The target is a type II toxin-antitoxin system YafO family toxin from Stutzerimonas.

Target sequence: MPAVVISRSLRAALTDEPAKDLAAEFRDYKSGALSFGGTFGRDKRFSWPSEAVSHELWHVHLEDEAAIPTWDRLTANFHLRNYTQDNYTSDTMLVYGRLWAAYKAPFLLHSILSPNGHAMMEDGTGMRALAYEYCAEVDAYRREMPGGGWILVE

Starting nanobody, numbered sequentially along its chain: EVQLQESGGGLVQAGGSLRLSCAASGRTLIIFPMGWFRQAPGKEREFVAEIGRHGLSAYYADSVKGRFTISRDNAKNTVYLQMNSLKPEDTAVYYCAAFVPQGPGADYWGQGTQVTVSS

The predicted pose of the binder on its target:
């Protein structure tokens, strides 16, 4: 089961305990120990710009306050098993990827697009800068392993 | 891992009321949709009610609509079933459940609490 690493910029934005909690929830979500419809909803690979595509960046929707009524309604029927992850949408997204191109590579949680996540994803200049920063974070992590002051959840 | 403990069951006359409680421990809070099921002797377990993880949406079996109300208090990590206008047909063991609908993890179930409605 892949480890989860928090980028330094995301750690600074969230502070340590919320960042550790997010990483632990994300690990549990990717392993299947927690389902979608809680913290994490629709989960898609970027199709644009080319920089985000080439580094295989993904975005997963987060349950923000505006999404709560809809996500609560969708999950209140879980016993019927008649739901789809793509219906859990919000305007707050977690951008993430793997630290290198391998199935078992750790995840790197990079940044949160909020409060206008969809508009931010349409900003080509912003998204290219984000992809470049992601690459810099990956390079920094590879140079400093193991330890180096990174939050890592296994 | 979640552990669920039901309470509040007992013997009640037809037309009476009971309130069931389900206390959760092991994991914090509001990460699960929750539900109540019941099983009468010689019958299959049946759905009674389900509530979303924030307590804003609820669904009921037709047989209990208008008489039963599911609610949750996430600060107390507890789910409730208020049962009004009870009928002898409501006699069953009532089980609390927490759902993990698409993970490899299993749904979690309590041990059950007996409700007996006398005529």
């Amino acid at each position: 089961m892949p480890a989860v690493v928090i980028s330094r910029s995301l750690r600074a934005a969230l502070t340590d305990e919320p960042a550790k909690d997010l990483a632990a929830e994300f690990r549990d979500y990717k392993s299947g120990a927690l389902s979608f419809g809680g913290t994490f909803g629709r989960d898609k690979r970027f199709s644009w710009p080319s920089e985000a595509v080439s580094h295989e960046l993904w975005h997963v929707h987060l349950e923000d306050e505006a999404a709560i009524p809809t996500w609560d309604r969708l999950t209140a029927n879980f016993h019927l098993r008649n739901y789809t992850q793509d219906n859990y949408t919000s305007d707050t997204m977690l951008v993430y990827g793997r630290l290198w191109a391998a199935y078992k590579a750790p995840f790197l949680l990079h940044s949160i697009l909020s409060p206008n996540g969809h508009a931010m994803m349409e900003d080509g200049t912003g998204m290219r800068a984000l992809a470049y920063e992601y690459c810099a974070e990956v390079d920094a992590y590879r140079r400093e392993m193991p330890g180096g002051g990174w939050i890592l959840v296994e | 891992e979640v552990q669920l403990q039901e309470s509040g069951g007992g013997l009640v006359q037809a037309g009476g009321s009971l309130r069931l409680s389900c206390a959760a421990s092991g994991r914090t809070l509001i990460i699960f949709p929750m539900g109540w099921f019941r099983q009468a002797p010689g019958k299959e377990r049946e759905f009674v009610a389900e509530i979303g993880r924030h307590g804003l949406s609820a669904y009921y079996a037709d047989s209990v609509k208008g008489r039963f109300t599911i609610s949750r208090d996430n600060a107390k990590n507890t789910v409730y079933l208020q049962m009004n206008s009870l009928k002898p047909e409501d006699t069953a063991v009532y089980y609390c459940a927490a759902f993990v609908p698409q993970g490899p993890g299993a749904d979690y179930w309590g041990q059950g609490t007996q409700v007996t409605v006398s005529s």

All structures and outcomes described here are computed, and none has been measured.

What happens when the nanobody takes G55N+F99W, adding a polar side chain to CDR2 and a larger ring to CDR3? The candidate ranks lower than the starting design, which remains the parent sequence. Neither settles into a reliable position on the target, so there are no trustworthy contacts to explain the difference.

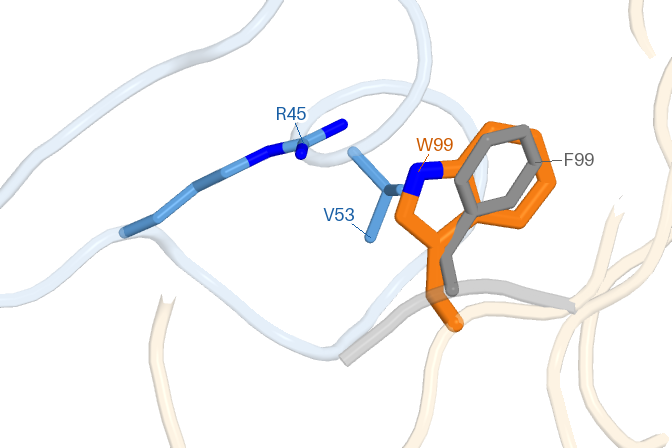
F99W near target R45 and V53, with the old binder laid onto the new pose; the old side chain is gray, the new one orange and target residues blue. Dashes in these pictures mark polar contacts in a single prediction; the discussion ignores those that don't recur across predictions.

How does P33G+R53P fare, removing a proline from CDR1 and placing one in CDR2? It brings a predicted gain and becomes the parent sequence. The nanobody now docks in a defined way, with P53 against the target's helical D72 and T75, and G33 just grazing T75. Smaller residues may let the loops approach this helix, although the two mutations cannot be credited separately.

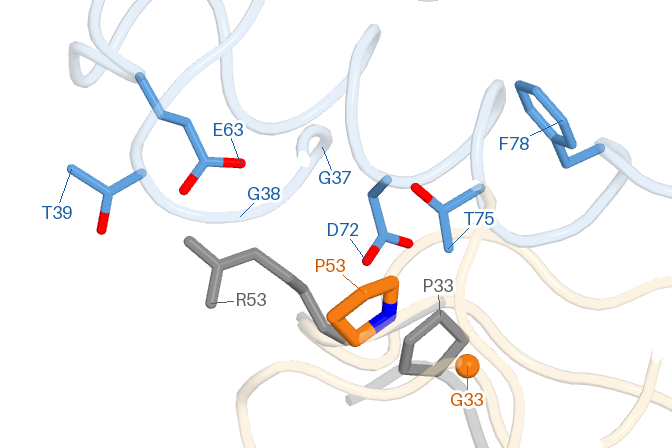
R53P+P33G, with target residues including E63, D72, T75 and F78.

Would the hydrophobic pair H54M+V100F suit this interface? It falls far behind in the prediction and is dropped. In the parent sequence, H54 of CDR2 hydrogen bonds to target E63, lies against I68 and D72, and reaches D72 with a backbone hydrogen bond. V100 of CDR3 touches target S35. The candidate has no dependable placement. Methionine cannot reproduce histidine's polar bond, but either mutation could be responsible.

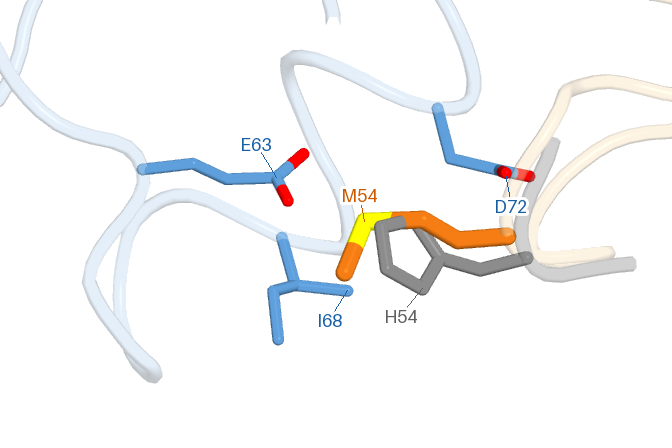
H54M laid onto the earlier design's pose, beside target E63, I68 and D72.

What about S57R in CDR2? It is predicted to weaken binding greatly, so serine stays. Binder S57 rests against target R73 while its backbone hydrogen bonds to D72, and with arginine the docking becomes uncertain. A long side chain may fit poorly where the backbone runs so close to the helix.

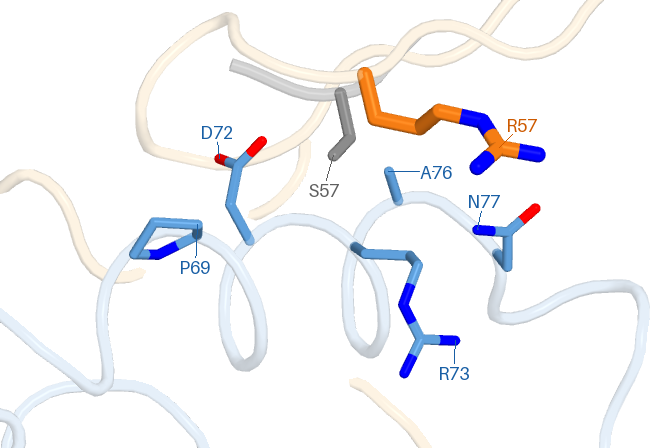
S57R, with target P69, D72, R73, A76 and N77.

Does it matter if a CDR2 ring loses its hydroxyl through Y59F? The candidate comes out ahead in the prediction and is the new parent sequence. The tyrosine touched target N77 and L80, whereas the phenylalanine keeps N77 and meets R73 and A76. Without a polar tip, the ring plausibly sits better against alanine's methyl group and the hydrocarbon stretch of arginine.

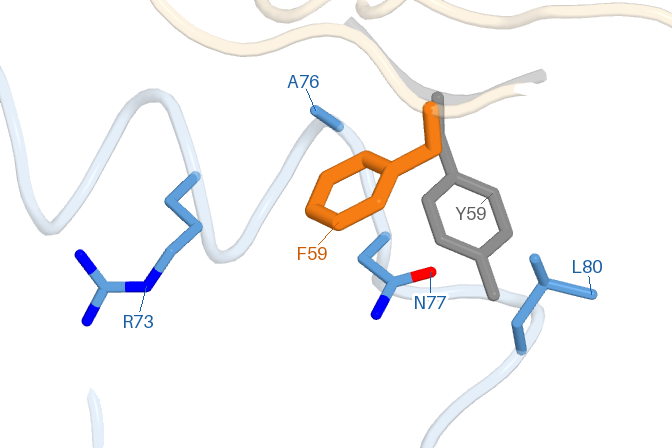
Y59F, with target R73, A76, N77 and L80.

How does CDR2 respond to H54R+L56I? The result is a large predicted loss, and both mutations are discarded. Binder H54 had engaged target E63, I68 and D72, while L56 lay against P69 and D72 and made its own backbone hydrogen bond to D72. The candidate cannot be placed with confidence. Either arginine's length or isoleucine's branching near the backbone could disturb this stretch.

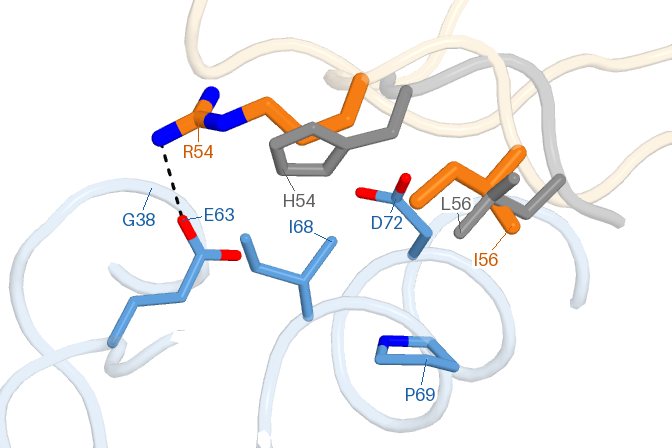
H54R+L56I, with target G38, E63, I68, P69 and D72.

And H54R+A106G, where the second mutation lies in CDR3? This also ranks far lower and is set aside. Here binder R54 forms a salt bridge with target E63 and keeps both the I68 contact and the backbone bond to D72. However, it loses histidine's close packing with E63 and D72, and binder L56 leaves target P69. Position 106 makes no lasting contact either way. A new salt bridge, then, does not guarantee a better design.

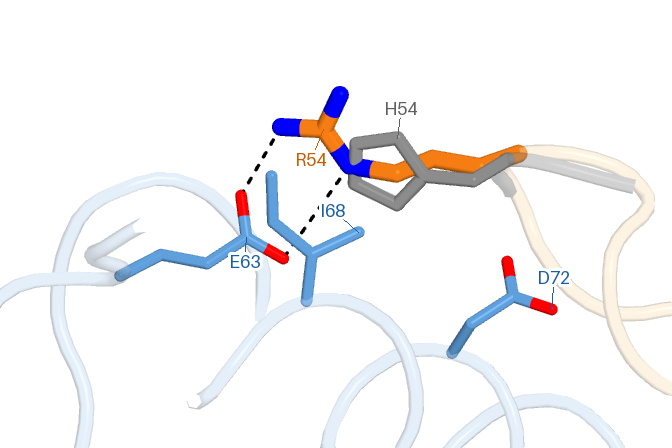
H54R, with target E63, I68 and D72.

What does H54R do alone? It is expected to reduce affinity sharply, and the parent sequence keeps histidine. The well-defined docking disappears, so this mutation is enough for a loss without either earlier partner. Since methionine also appeared in a losing candidate, the site probably favors a compact ring that can hydrogen bond to target E63 while fitting beside I68 and D72.

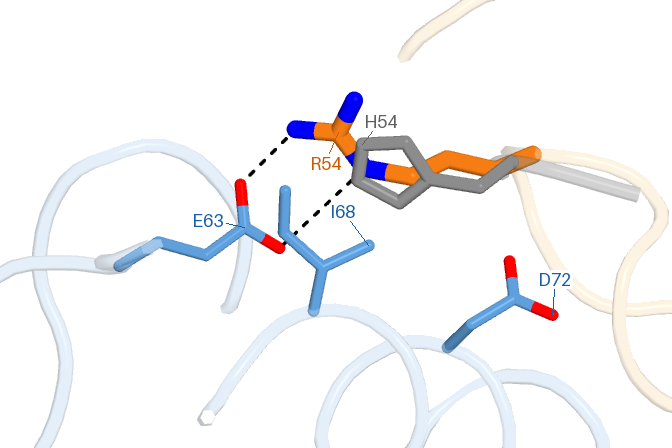
H54R as a single mutation, with target E63, I68 and D72.

What is the effect of V100Y in CDR3? It ranks lower and is not kept. Tyrosine touches target S35 just as valine did, but three neighboring contacts go: binder I31 with target L34, binder P101 with target T75, and the backbone hydrogen bond from binder Q102 to S35. A large ring may displace the surrounding loops, which would also fit the earlier result with phenylalanine.

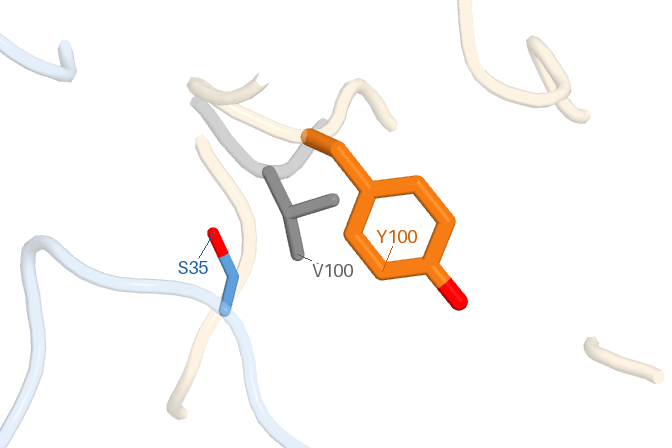
V100Y, with target S35.

Would S57D suit a binder position next to the target's positive R73? The candidate lands far behind in the prediction, leaving the parent sequence unchanged. Serine's contact with R73 and backbone bond to target D72 give way to an unreliable pose. Both charges have now fared badly here, suggesting a problem of fit, although aspartate might also repel D72.

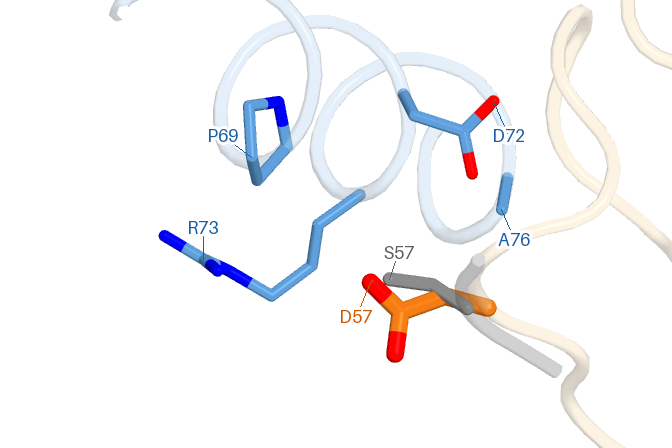
S57D, with target P69, D72, R73 and A76.

What about S57L+G103S, with a nonpolar residue in CDR2 and a small polar one in CDR3? This is another large predicted loss, and neither mutation is retained. Binder G103 had no stable contact, while S57 sat against the target helix, and the candidate finds no convincing position. G103S may contribute, but every larger replacement for S57 has accompanied a steep drop, consistent with limited room.

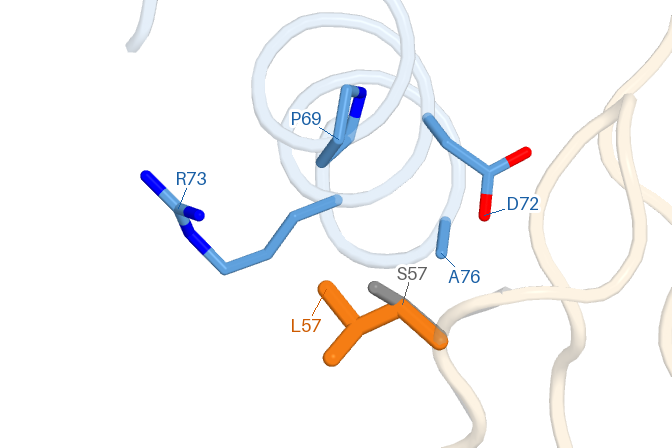
S57L laid onto the earlier design's pose, beside target P69, D72, R73 and A76.

How does I30G+F99H perform, changing CDR1 and CDR3 together? It is predicted to strengthen binding and takes over as the parent sequence. Binder F99 only brushed target H79, but H99 lies against F78 and R81 and hydrogen bonds to Y83. The binder's framework F37 also meets target F78 and H79, and its D107 forms a salt bridge with R81.

In exchange, binder I31 leaves target L34, H54 loses its packing with E63, and Q102 loses its bond to S35. Position 30 has no persistent contact before or after. Histidine looks the likelier contributor, though this pair alone cannot establish that.

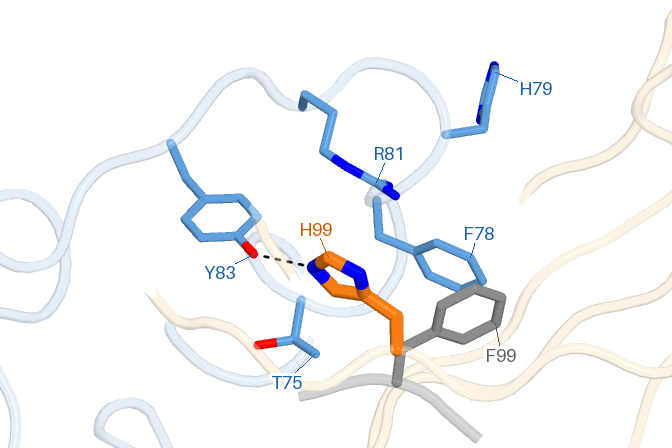
F99H, with target T75, F78, H79, R81 and Y83.

What follows from R27Y+E50M, in CDR1 and CDR2 respectively? The candidate ranks lower and is dropped. Binder position 27 only skims target A33 with either residue. Binder E50, however, touched target A76 through H79, hydrogen bonding to the backbone of F78 and H79 and to the H79 side chain. Methionine keeps only the A76 contact.

Binder P101 gains target F78, but binder F37 loses it, and H99 loses R81 and its bond to Y83. Removing the carboxylate probably undoes a polar anchor, although R27Y is not tested separately.

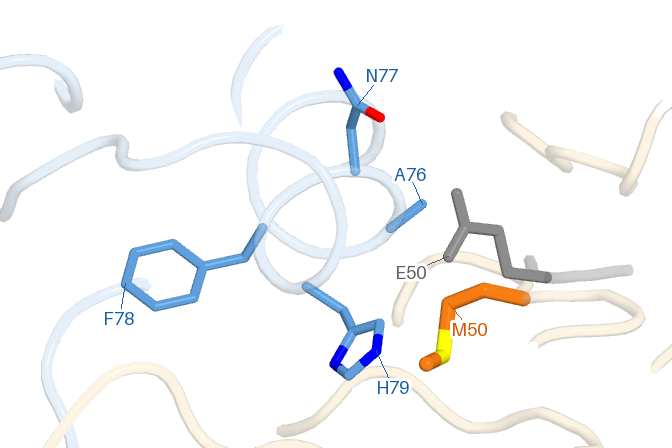
E50M, with target A76, N77, F78 and H79.

How does I51L+H99M compare? It is expected to reduce affinity substantially, so the parent sequence stands. Position 51 in CDR2 grazes target A76 either way. Binder M99 keeps target F78 but gives up R81 and the hydrogen bond to Y83, while binder Q102 picks up target F36. The missing polar ring is the more apparent cause, with some doubt left by the pairing.

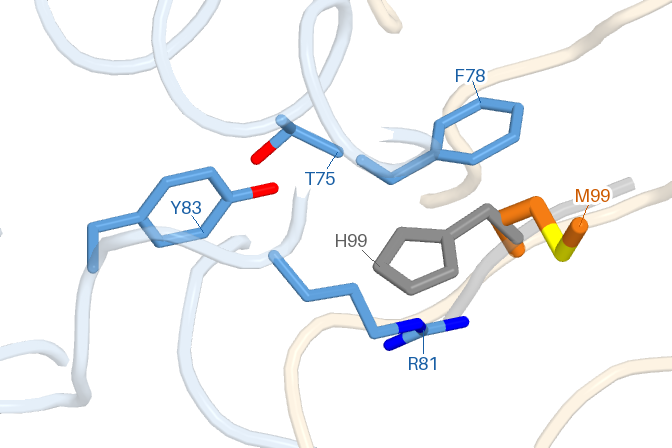
H99M, with target T75, F78, R81 and Y83.

What happens with H99E, a negative charge near target R81? It ranks far lower, and histidine stays. Glutamate merely brushes target H79, losing the contacts with F78, R81 and Y83. Binder F37 also leaves H79, although Q102 gains target F36. Polarity alone seems insufficient, perhaps because glutamate offers no ring to set against this partly aromatic patch.

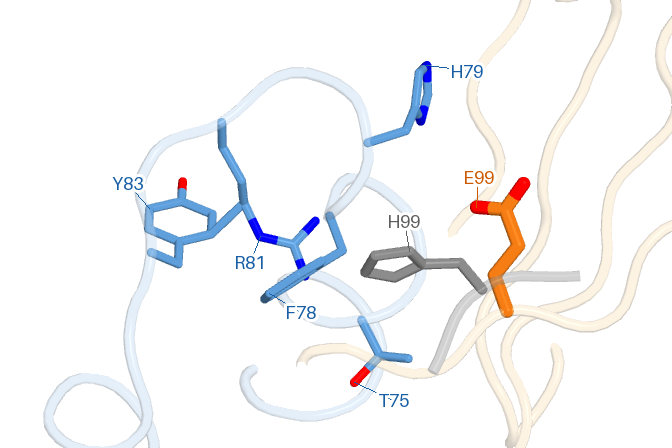
H99E, with target T75, F78, H79, R81 and Y83.

What does G103Q do in CDR3? It gives a predicted gain and is carried into the parent sequence. Glycine and glutamine both make only glancing contact with target F36, so the contacts do not explain the improvement.

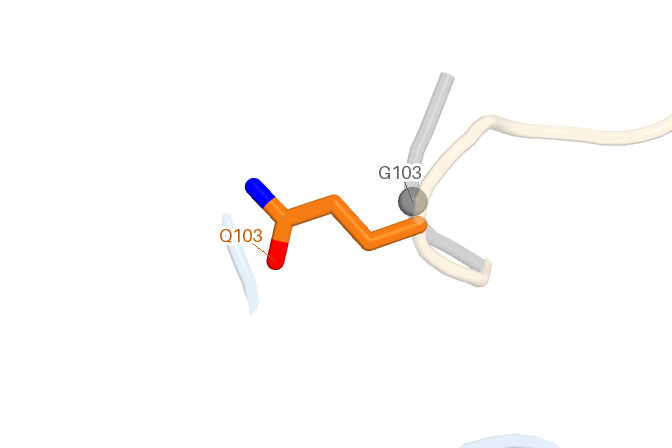
G103Q, with no target residue close enough to be drawn.

How does H99F fare, returning the original ring to this newer background? It comes out far behind in the prediction and is rejected. Histidine lay against target F78, R81 and Y83 and hydrogen bonded to Y83, whereas phenylalanine contacts only T75. The salt bridge from binder D107 to R81 disappears, as does binder F37's contact with H79. Binder L56 and V100 regain target P69 and S35, without making up the difference. This single mutation supports the inference that position 99 needs both a ring and hydrogen bonding.

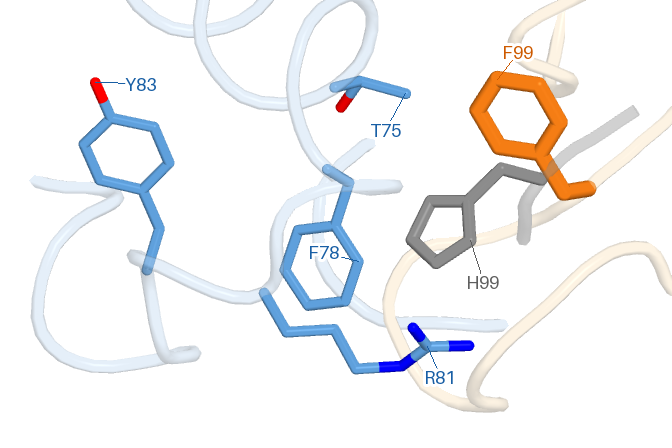
H99F, with target T75, F78, R81 and Y83.

The best design carries I30G+P33G+R53P+Y59F+F99H+G103Q. It ranks far above the start and has a confidently predicted interface.

Final sequence: EVQLQESGGGLVQAGGSLRLSCAASGRTLGIFGMGWFRQAPGKEREFVAEIGPHGLSAFYADSVKGRFTISRDNAKNTVYLQMNSLKPEDTAVYYCAAHVPQQPGADYWGQGTQVTVSS

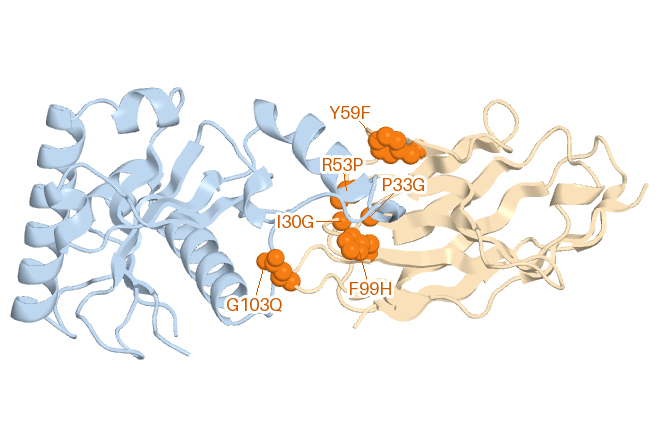
The whole final complex, with the target pale blue, the binder pale orange and side chains that differ from the start as orange spheres.

What does this target want from a binder? The predictions favor a CDR2 that hugs the helix around target D72, with backbone hydrogen bonds from binder residues 54 through 57 converging on that aspartate. They favor a compact proline at 53, histidine at 54 to reach target E63, a small serine at 57, and a nonpolar phenylalanine at 59 against target R73, A76 and N77.

Around target F78 and H79, the predictions favor binder E50's hydrogen-bonding carboxylate, supported by the framework rings F37 and F47. Binder H99 supplies a polar ring for target F78, R81 and Y83, while D107 pairs with R81 and P101 meets F36, T75 and Y83. They disfavor long, flexible replacements for H54, larger side chains at 57, bulky aromatics at 100, and removing E50's carboxylate or H99's imidazole. Placing an opposite charge beside a charged target residue brings no predicted gain at 54, 57 or 99, where fit appears to matter more.